How can a small protein grip a surface that is both oily and positively charged? This site on the protein component of ribonuclease P, from the Parcubacteria group, mixes hydrophobic side chains and exposed backbone with many lysines and arginines.

Target sequence: MLAKKYRLPVHKIFKIRGRTSGNNYFSVKITGNTLGFNRFGAVIGAKVSKKAVVRNKLRRLIFNTVRQNYKNMESPSGLDVLIIMKPAAVNLSEQEIKNLIIGALQRYVQ

Starting minibinder, 94 residues: SKEDEEDYKIVKKTLKTARRLYKNPGKGSPEEIEDVFSDAYYMLVVPGDPNAVMPPDEDDDDDDENNPEIFRKVYKWLIKQLEKKLKKLEKKLQ

The two are predicted to dock like this:
């Protein structure tokens, strides 16, 4: 599981106003921070799935994917990264979601 | 519309939970807190909304999730925004 240090505090998701990128399955909002390390948040609401167990599984999948594919979270120009799931994402397999998240991390976060 | 009815149900539930958490900020489960903020985000900051919704100005570094006063301020603000959204939806559904 991704360590709490590298998780965006949930109450700060409304403050992420940086550039937005993404695909049909999720948006990625990115803004700079002054912490020296990257932080990641996920927004998965009832419109994605009405089942809480599904939403929580997607959150864990996203954070585990980040943990497994980032060996070094430290960065002099740290980034706050918010991943916003779209309803279409529930139609993807777990591996497809993982691959898309990995591609987004490589493209936008390093 | 049917989408407005769904939004109304989500906002109403989210508001009920936010009010409970405001009264007892330390009692929410991590999952419940993630759901409240996720649903509020969809309802208040959805990409089609032209107005950015800003929480109240923080006076200090508010990265401390264990600070009850920061969470109390955030829940109070969230309740206000959700009440405004609920009123708009009620008008649309009349």
């Amino acid at each position: 599981m991704l360590a709490k240090k590298y998780r965006l505090p949930v109450h700060k998701i409304f403050k992420i106003r940086g550039r937005t990128s993404g695909n049909n399955y999720f948006s990625v909002k990115i803004t700079g921070n002054t912490l020296g390390f990257n932080r990641f948040g996920a927004v998965i609401g009832a419109k994605v799935s009405k089942k809480a167990v599904v939403r929580n599984k997607l959150r864990r999948l996203i954070f585990n994917t980040v943990r497994q594919n980032y060996k070094n979270m430290e960065s002099p120009s740290g980034l706050d990264v918010l991943i916003i799931m779209k309803p279409a994402a529930v139609n993807l397999s777990e591996q497809e979601i993982k691959n898309l998240i990995i591609g987004a991390l490589q493209r936008y976060v390093q | 519309s049917k989408e407005d009815e769904e939004d109304y149900k989500i906002v109403k539930k989210t508001l009920k939970t936010a009010r409970r958490l405001y009264k007892n900020p330390g009692k929410g489960s991590p999952e419940e807190i993630e759901d409240v903020f996720s649903d509020a985000y969809y309802m208040l900051v959805v990409p089609g909304d032209p107005n950015a919704v800003m929480p109240p100005d923080e006076d200090d570094d508010d990265d401390d999730e264990n600070n009850p006063e920061i969470f109390r301020k955030v829940y109070k603000w969230l309740i206000k925004q959700l009440e405004k959204k609920l009123k708009k939806l009620e008008k649309k559904l009349q």

All structures and binding effects here were predicted by a model, and experiments might show something different.

The binder's second helix lay across the site. Its Phe37 and Tyr41 met a hydrophobic patch around target Phe14, Ser38 and Asp39 hydrogen-bonded to the target backbone, and Glu34 and Asp35 paired with target arginines. The first helix reached target Lys47, the third covered target His11 and Phe14, and an acidic loop faced several lysines.

Each design added mutations to the reference, the best binder so far, which was initially the starting sequence. Residues below are the binder's unless marked as the target's.

Predicted binding after Ile10 to Leu, Glu34 to Asp, Glu65 to Lys and Phe71 to Arg was about the same. The shorter Asp34 still touched target Arg59 but lost the salt bridge, Lys65 gave up the bridge to target Lys4, and Arg71 left target His11. These contacts seemed dispensable, though a new bridge from Asp57 to target Lys15 may have compensated.

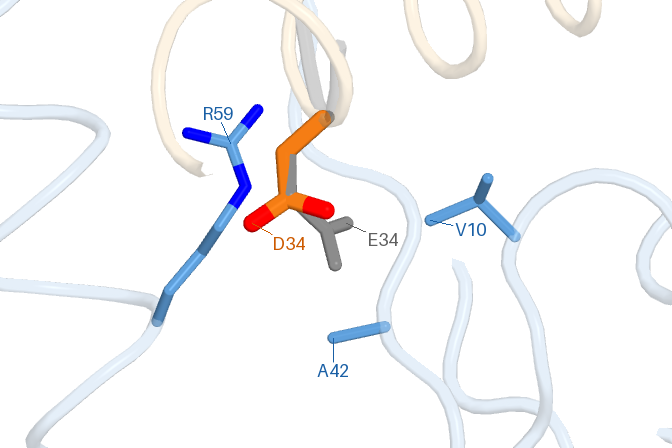
Glu34 to Asp near target Val10 and Arg59, with the old side chain gray, the new one orange and target residues blue. In every panel, a dashed line is a polar contact in that particular model; only those that persist from model to model count as bonds in the text.

Asp35 to Val, Phe37 to Tyr, Ala40 to Leu and Glu65 to Ala brought computed binding down from the reference. Tyr37 kept the old ring's partners and Leu40 reached target Phe14, but Val35 and Ala65 could not form salt bridges to target Arg55, Arg59 and Lys4. The added packing apparently did not repay those losses.

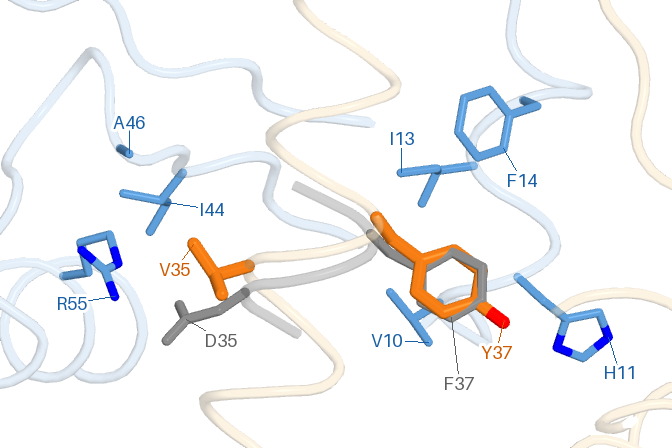
Phe37 to Tyr and Asp35 to Val, with target Val10, Phe14 and Arg55.

Versus the reference, the design with Asp7 to Trp, Tyr41 to Phe, Met43 to Glu and Glu58 to Asp was predicted to be a far weaker binder. Phe41 kept tyrosine's hydrophobic contacts. However, target Lys47 lost both its bridge to Asp7 and its contact with Met43, and Ser38 lost its hydrogen bond, so the missing hydroxyl could not be singled out.

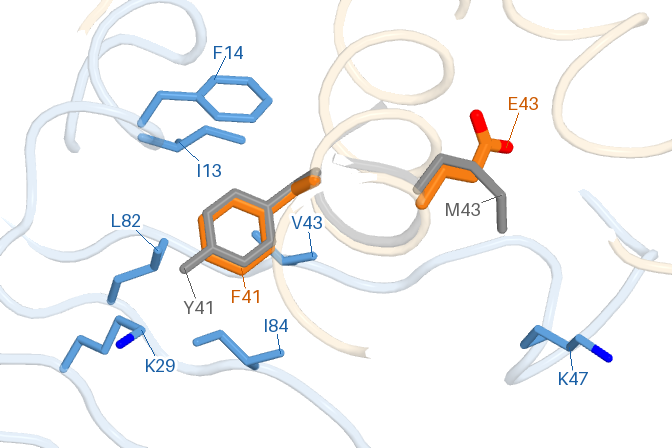
Tyr41 to Phe and Met43 to Glu, with target Phe14, Val43 and Lys47.

Modelled binding after Glu34 to Gln, Asp62 to Ser and Asn66 to Asp was tentatively unchanged. Gln34 lay against target Val10 and Arg59 without a charge. Ser62 kept a backbone hydrogen bond to target His11 while shedding bridges to target Lys12 and Lys15, suggesting that neither lost acid was essential.

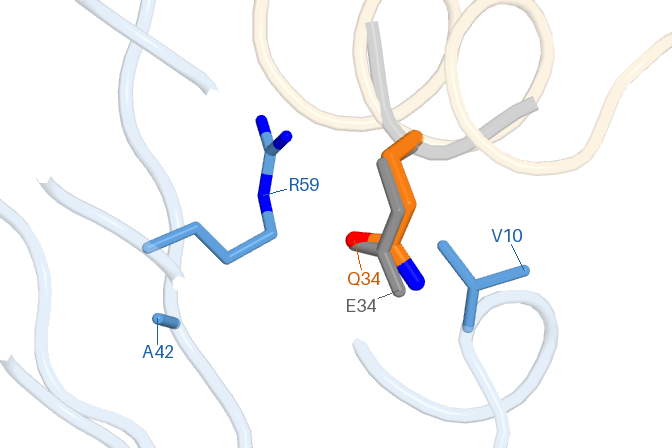
Glu34 to Gln beside target Val10 and Arg59.

In the predictions, Ile10 to Glu, Tyr41 to Gln, Tyr42 to Ile and Asp62 to Tyr appeared to compromise binding severely. Gln41 no longer reached target Val43, Leu82 or Ile84, Ile42 lost a hydrogen bond to the backbone of target Met85, and the binder shifted. Removing two central rings was a plausible cause, although positions 10 and 62 also lost contacts.

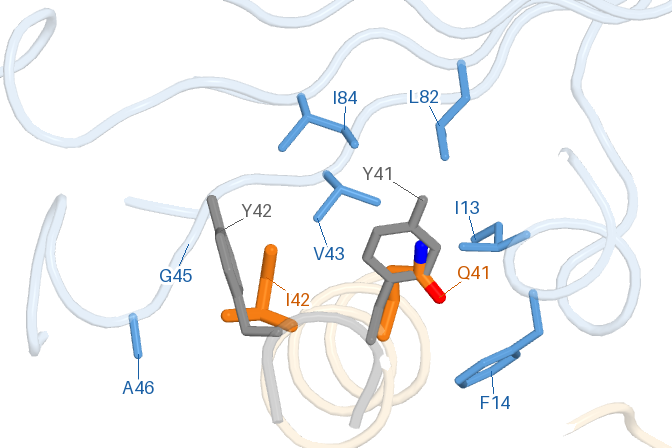
Tyr41 to Gln and Tyr42 to Ile, with target Val43, Leu82 and Ile84.

Once Asp7 to Trp, Ile10 to Lys, Glu31 to Thr and Asp62 to Glu were made, the modelled interaction was undermined. Positions 7 and 10 let go of the target's Ala46 and Lys47, perhaps because a more positive first helix suited that lysine poorly. Glu62 lost aspartate's salt bridges despite keeping its charge.

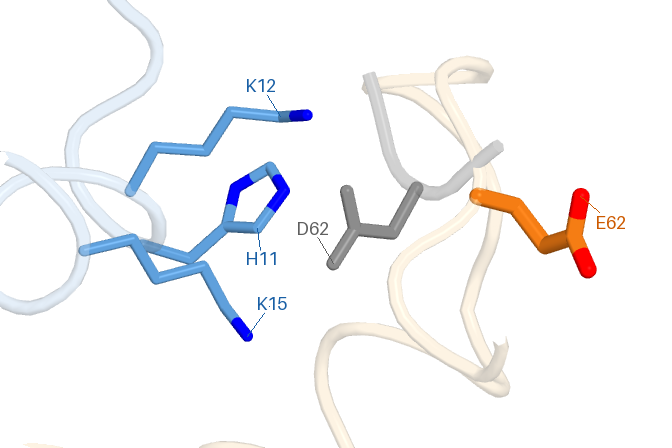
Asp62 to Glu near target His11, Lys12 and Lys15.

Expected binding after Glu34 to Asp, Phe37 to Tyr, Leu44 to Ile and Phe71 to Tyr was about the same. Asp34 held the bridge to target Arg59 this time, and Tyr37 added target Ile13 to its partners. The patch seemed to accept either ring.

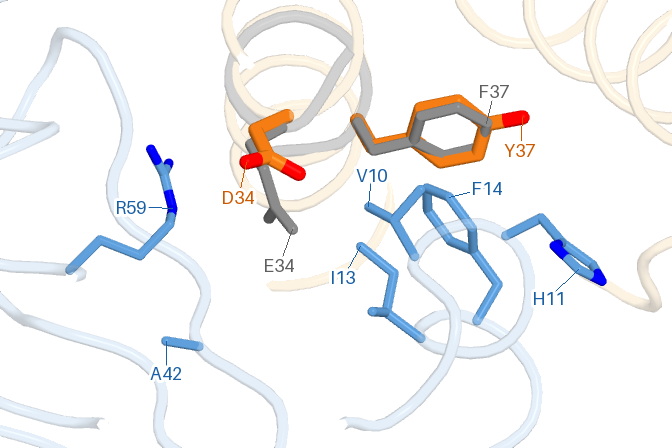
Phe37 to Tyr and Glu34 to Asp, with target Ile13, Phe14 and Arg59.

Asp7 to Tyr, Phe37 to Trp, Ser38 to Ile and Val74 to Gln sent predicted binding far below the reference. Lacking a hydroxyl, Ile38 lost the hydrogen bond to the backbone of target Ile44, and neighbouring Asp39 lost its bond to target Ala46. A branched side chain may have crowded this close approach, though Tyr7 also left target Lys47.

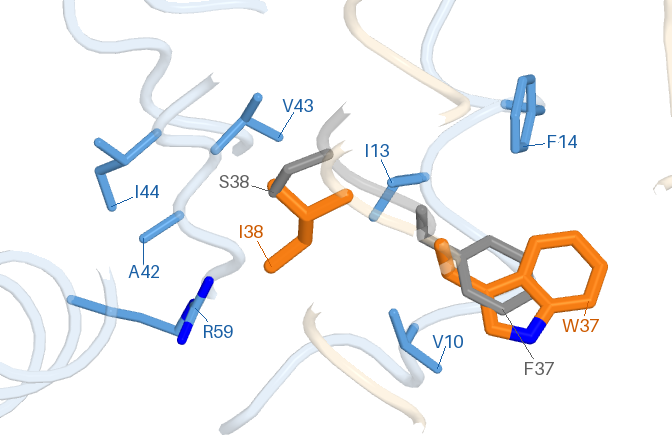
Ser38 to Ile and Phe37 to Trp, with target Phe14, Val43 and Ile44.

Versus the reference, the design with Glu31 to Arg, Glu58 to Lys and Leu78 to Phe was probably an equally good binder, as computed. Phe78 stayed on target Phe14, and Ala40 joined it. Such packing may have offset the loss of Asp35's bridge to target Arg59.

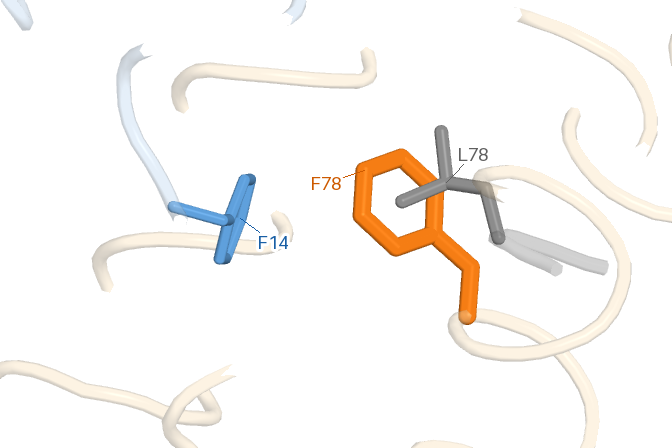
Leu78 to Phe against target Phe14.

Predicted binding after Asp35 to Tyr, Met54 to Asp and Asn66 to Glu was tentatively unchanged. Tyr35 traded salt bridges for hydrogen bonds to the target's Ala52 backbone and Asn56. Meanwhile Asp39 paired with target Arg55 and Asp54 with target Arg17, so new polar contacts seemed to replace the old.

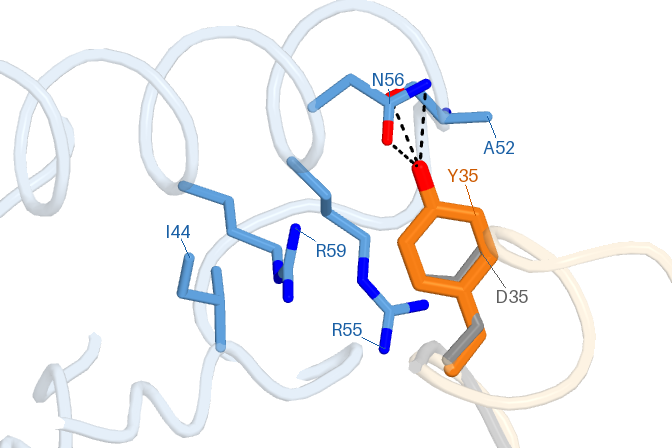
Asp35 to Tyr among target Ala52, Arg55, Asn56 and Arg59.

In the model, Asp49 to Asn, Asp59 to Ala, Asp61 to Leu and Phe71 to Met appeared to boost binding, and this design became the reference. None of the three loop aspartates had held the target steadily, and Met71 kept the contact with target His11. Val53 gained contact with target Phe14, and Met54 with target Lys15. Thinning the crowded negative charge may have let the loop settle.

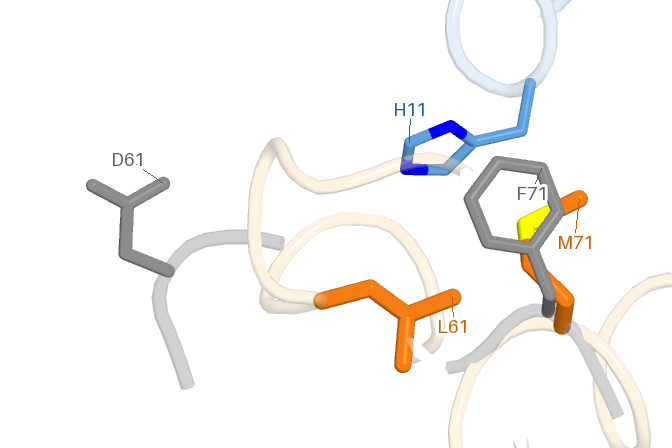
Phe71 to Met and Asp61 to Leu, with target His11.

Once Ser38 to Val, Met43 to Trp and Asn51 to Gln were made in this new reference, the predicted interaction was badly undermined. As with isoleucine, valine at 38 came with the loss of both hydrogen bonds to the target backbone at Ile44 and Ala46. Trp43 also left target Lys47, and Gln51 lost a hydrogen bond to target Arg17.

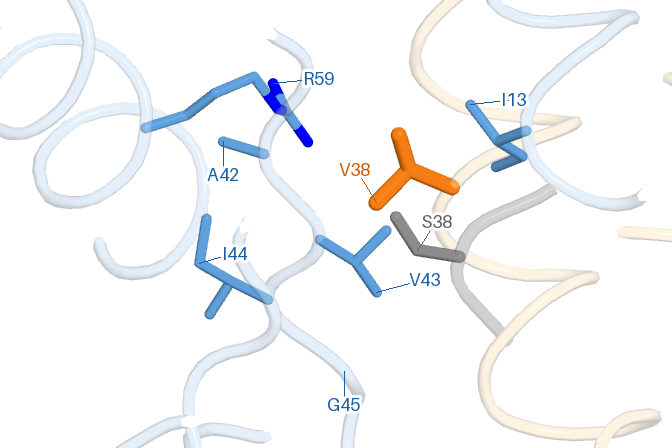
Ser38 to Val beside target Val43, Ile44 and Gly45.

Computed binding after Asp7 to Val, Glu34 to Arg, Met43 to Ile and Leu78 to Pro was far weaker. Arg34 put a positive charge near target Arg7 and Arg59, while Val7 and Ile43 largely abandoned target Lys47. Pro78 lost target Phe14 and may have distorted the third helix. Any of these could have contributed.

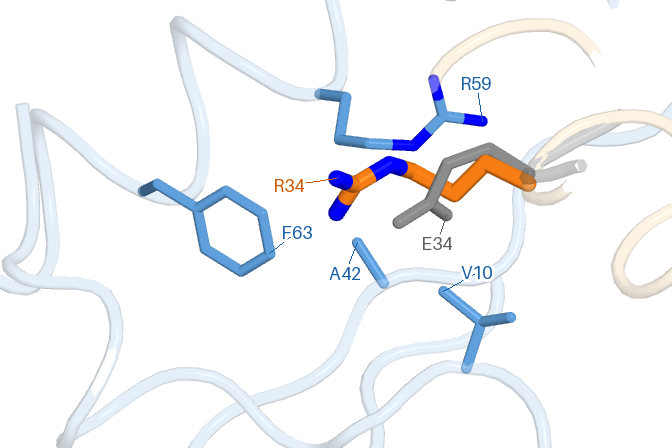
Glu34 to Arg near target Val10 and Arg59.

Pro47 to Leu, Ala52 to Leu and Ile70 to Leu moved predicted binding up, and all three were carried into the next reference. Leu70 rested on target His11, which isoleucine had not held, whereas Leu47 and Leu52 only grazed the target. Ile33, Phe37 and Ala40 gained contacts with target Val10, Ile13 and Phe14 respectively, suggesting a snugger second helix.

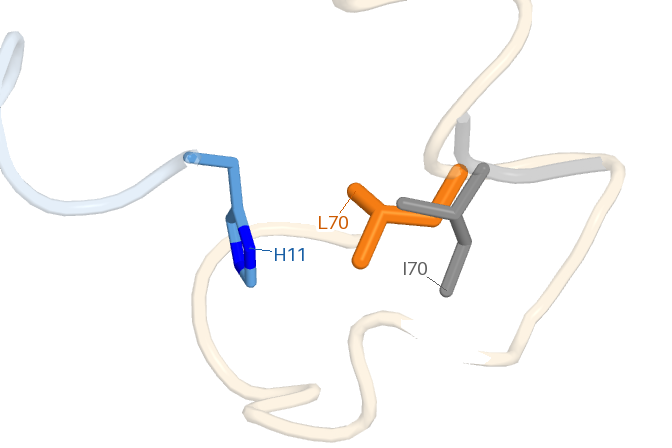
Ile70 to Leu beside target His11.

Versus that reference, the design with Glu34 to Gln, Val53 to Thr, Pro56 to Glu and Asp57 to Ser was expected to bind about equally well. Gln34 again touched target Arg59 without a salt bridge, Thr53 stayed on target Arg17, and the other two positions had little contact to lose.

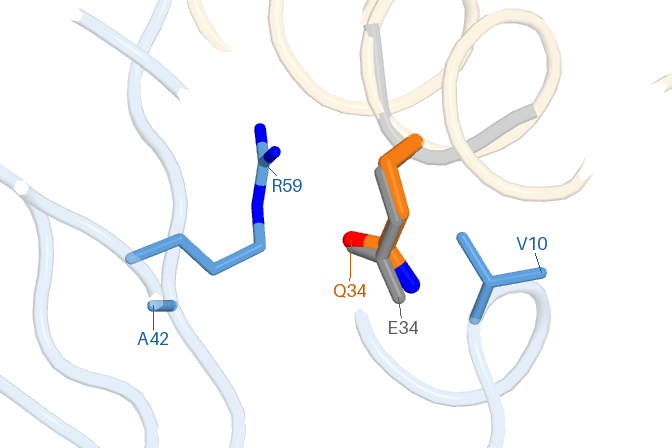
Glu34 to Gln with target Ala42 and Arg59.

Modelled binding after Glu34 to Asn, Asp35 to Gln, Asp39 to Asn and Val45 to Tyr was tentatively reduced. Gln35 and Asn39 still made hydrogen bonds, and Tyr45 added one to the backbone of target Phe14. But the bridges to target Arg55 and Arg59 vanished, and Ala40 and Leu44 slipped off target Phe14. Neutralizing three acids together may have been too much.

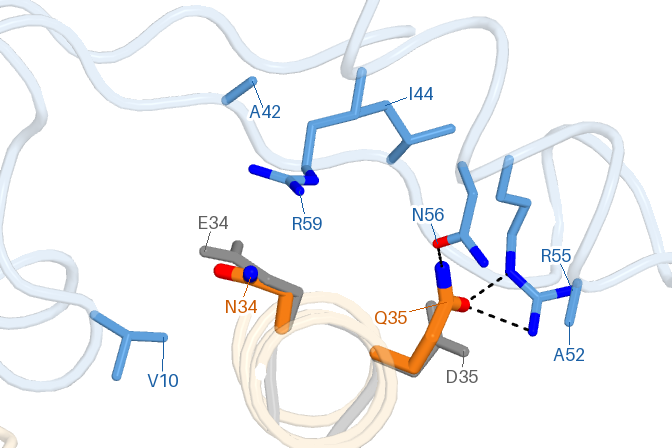
Asp35 to Gln and Glu34 to Asn, with target Arg55, Asn56 and Arg59.

In the predictions, Glu34 to Gln, Asn66 to Asp and Leu78 to Met appeared to be neutral. Asp66 gained a bridge to target Lys4, possibly balancing the one lost at target Arg59 and Met78's looser hold on target Phe14.

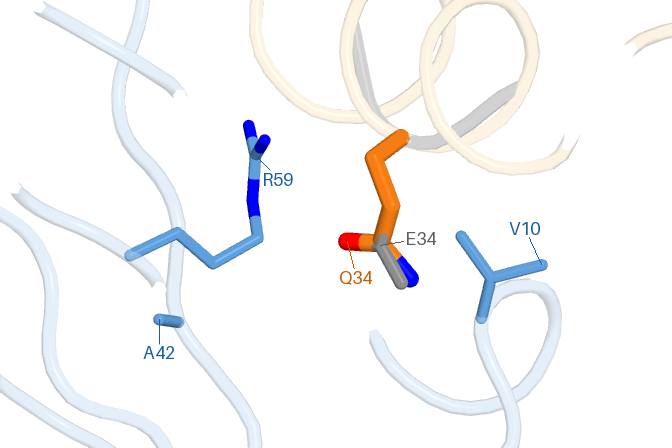
Glu34 to Gln facing target Val10 and Arg59.

The best design overall, predicted to bind better than the start, combined Pro47 to Leu, Asp49 to Asn, Ala52 to Leu, Asp59 to Ala, Asp61 to Leu, Ile70 to Leu and Phe71 to Met.

Final sequence: SKEDEEDYKIVKKTLKTARRLYKNPGKGSPEEIEDVFSDAYYMLVVLGNPNLVMPPDEADLDDDENNPELMRKVYKWLIKQLEKKLKKLEKKLQ

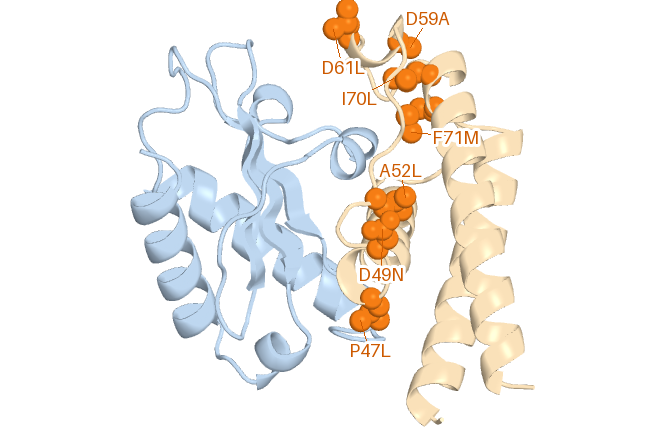
The final complex, with the target pale blue, the binder pale orange and side chains that differ from the start as orange spheres.

Because mutations came in groups, lessons about single positions remain inferences. The predictions favored an interface carried by the second helix: aromatic rings at 37, 41 and 42, a small hydrogen-bonding serine at 38, and some negative charge facing target Arg55 and Arg59. Position 34 tolerated aspartate or glutamine, and 35 tolerated tyrosine when other polar contacts formed. They also favored keeping Asp7 and Met43 on target Lys47, hydrophobic side chains at 70, 71 and 78 around target His11 and Phe14, and fewer unpaired acids in the loop. The changes to avoid, by these predictions, were branched residues at 38, loss of the rings at 41 and 42, neutralizing 34, 35 and 39 together, a positive charge at 34, and proline at 78.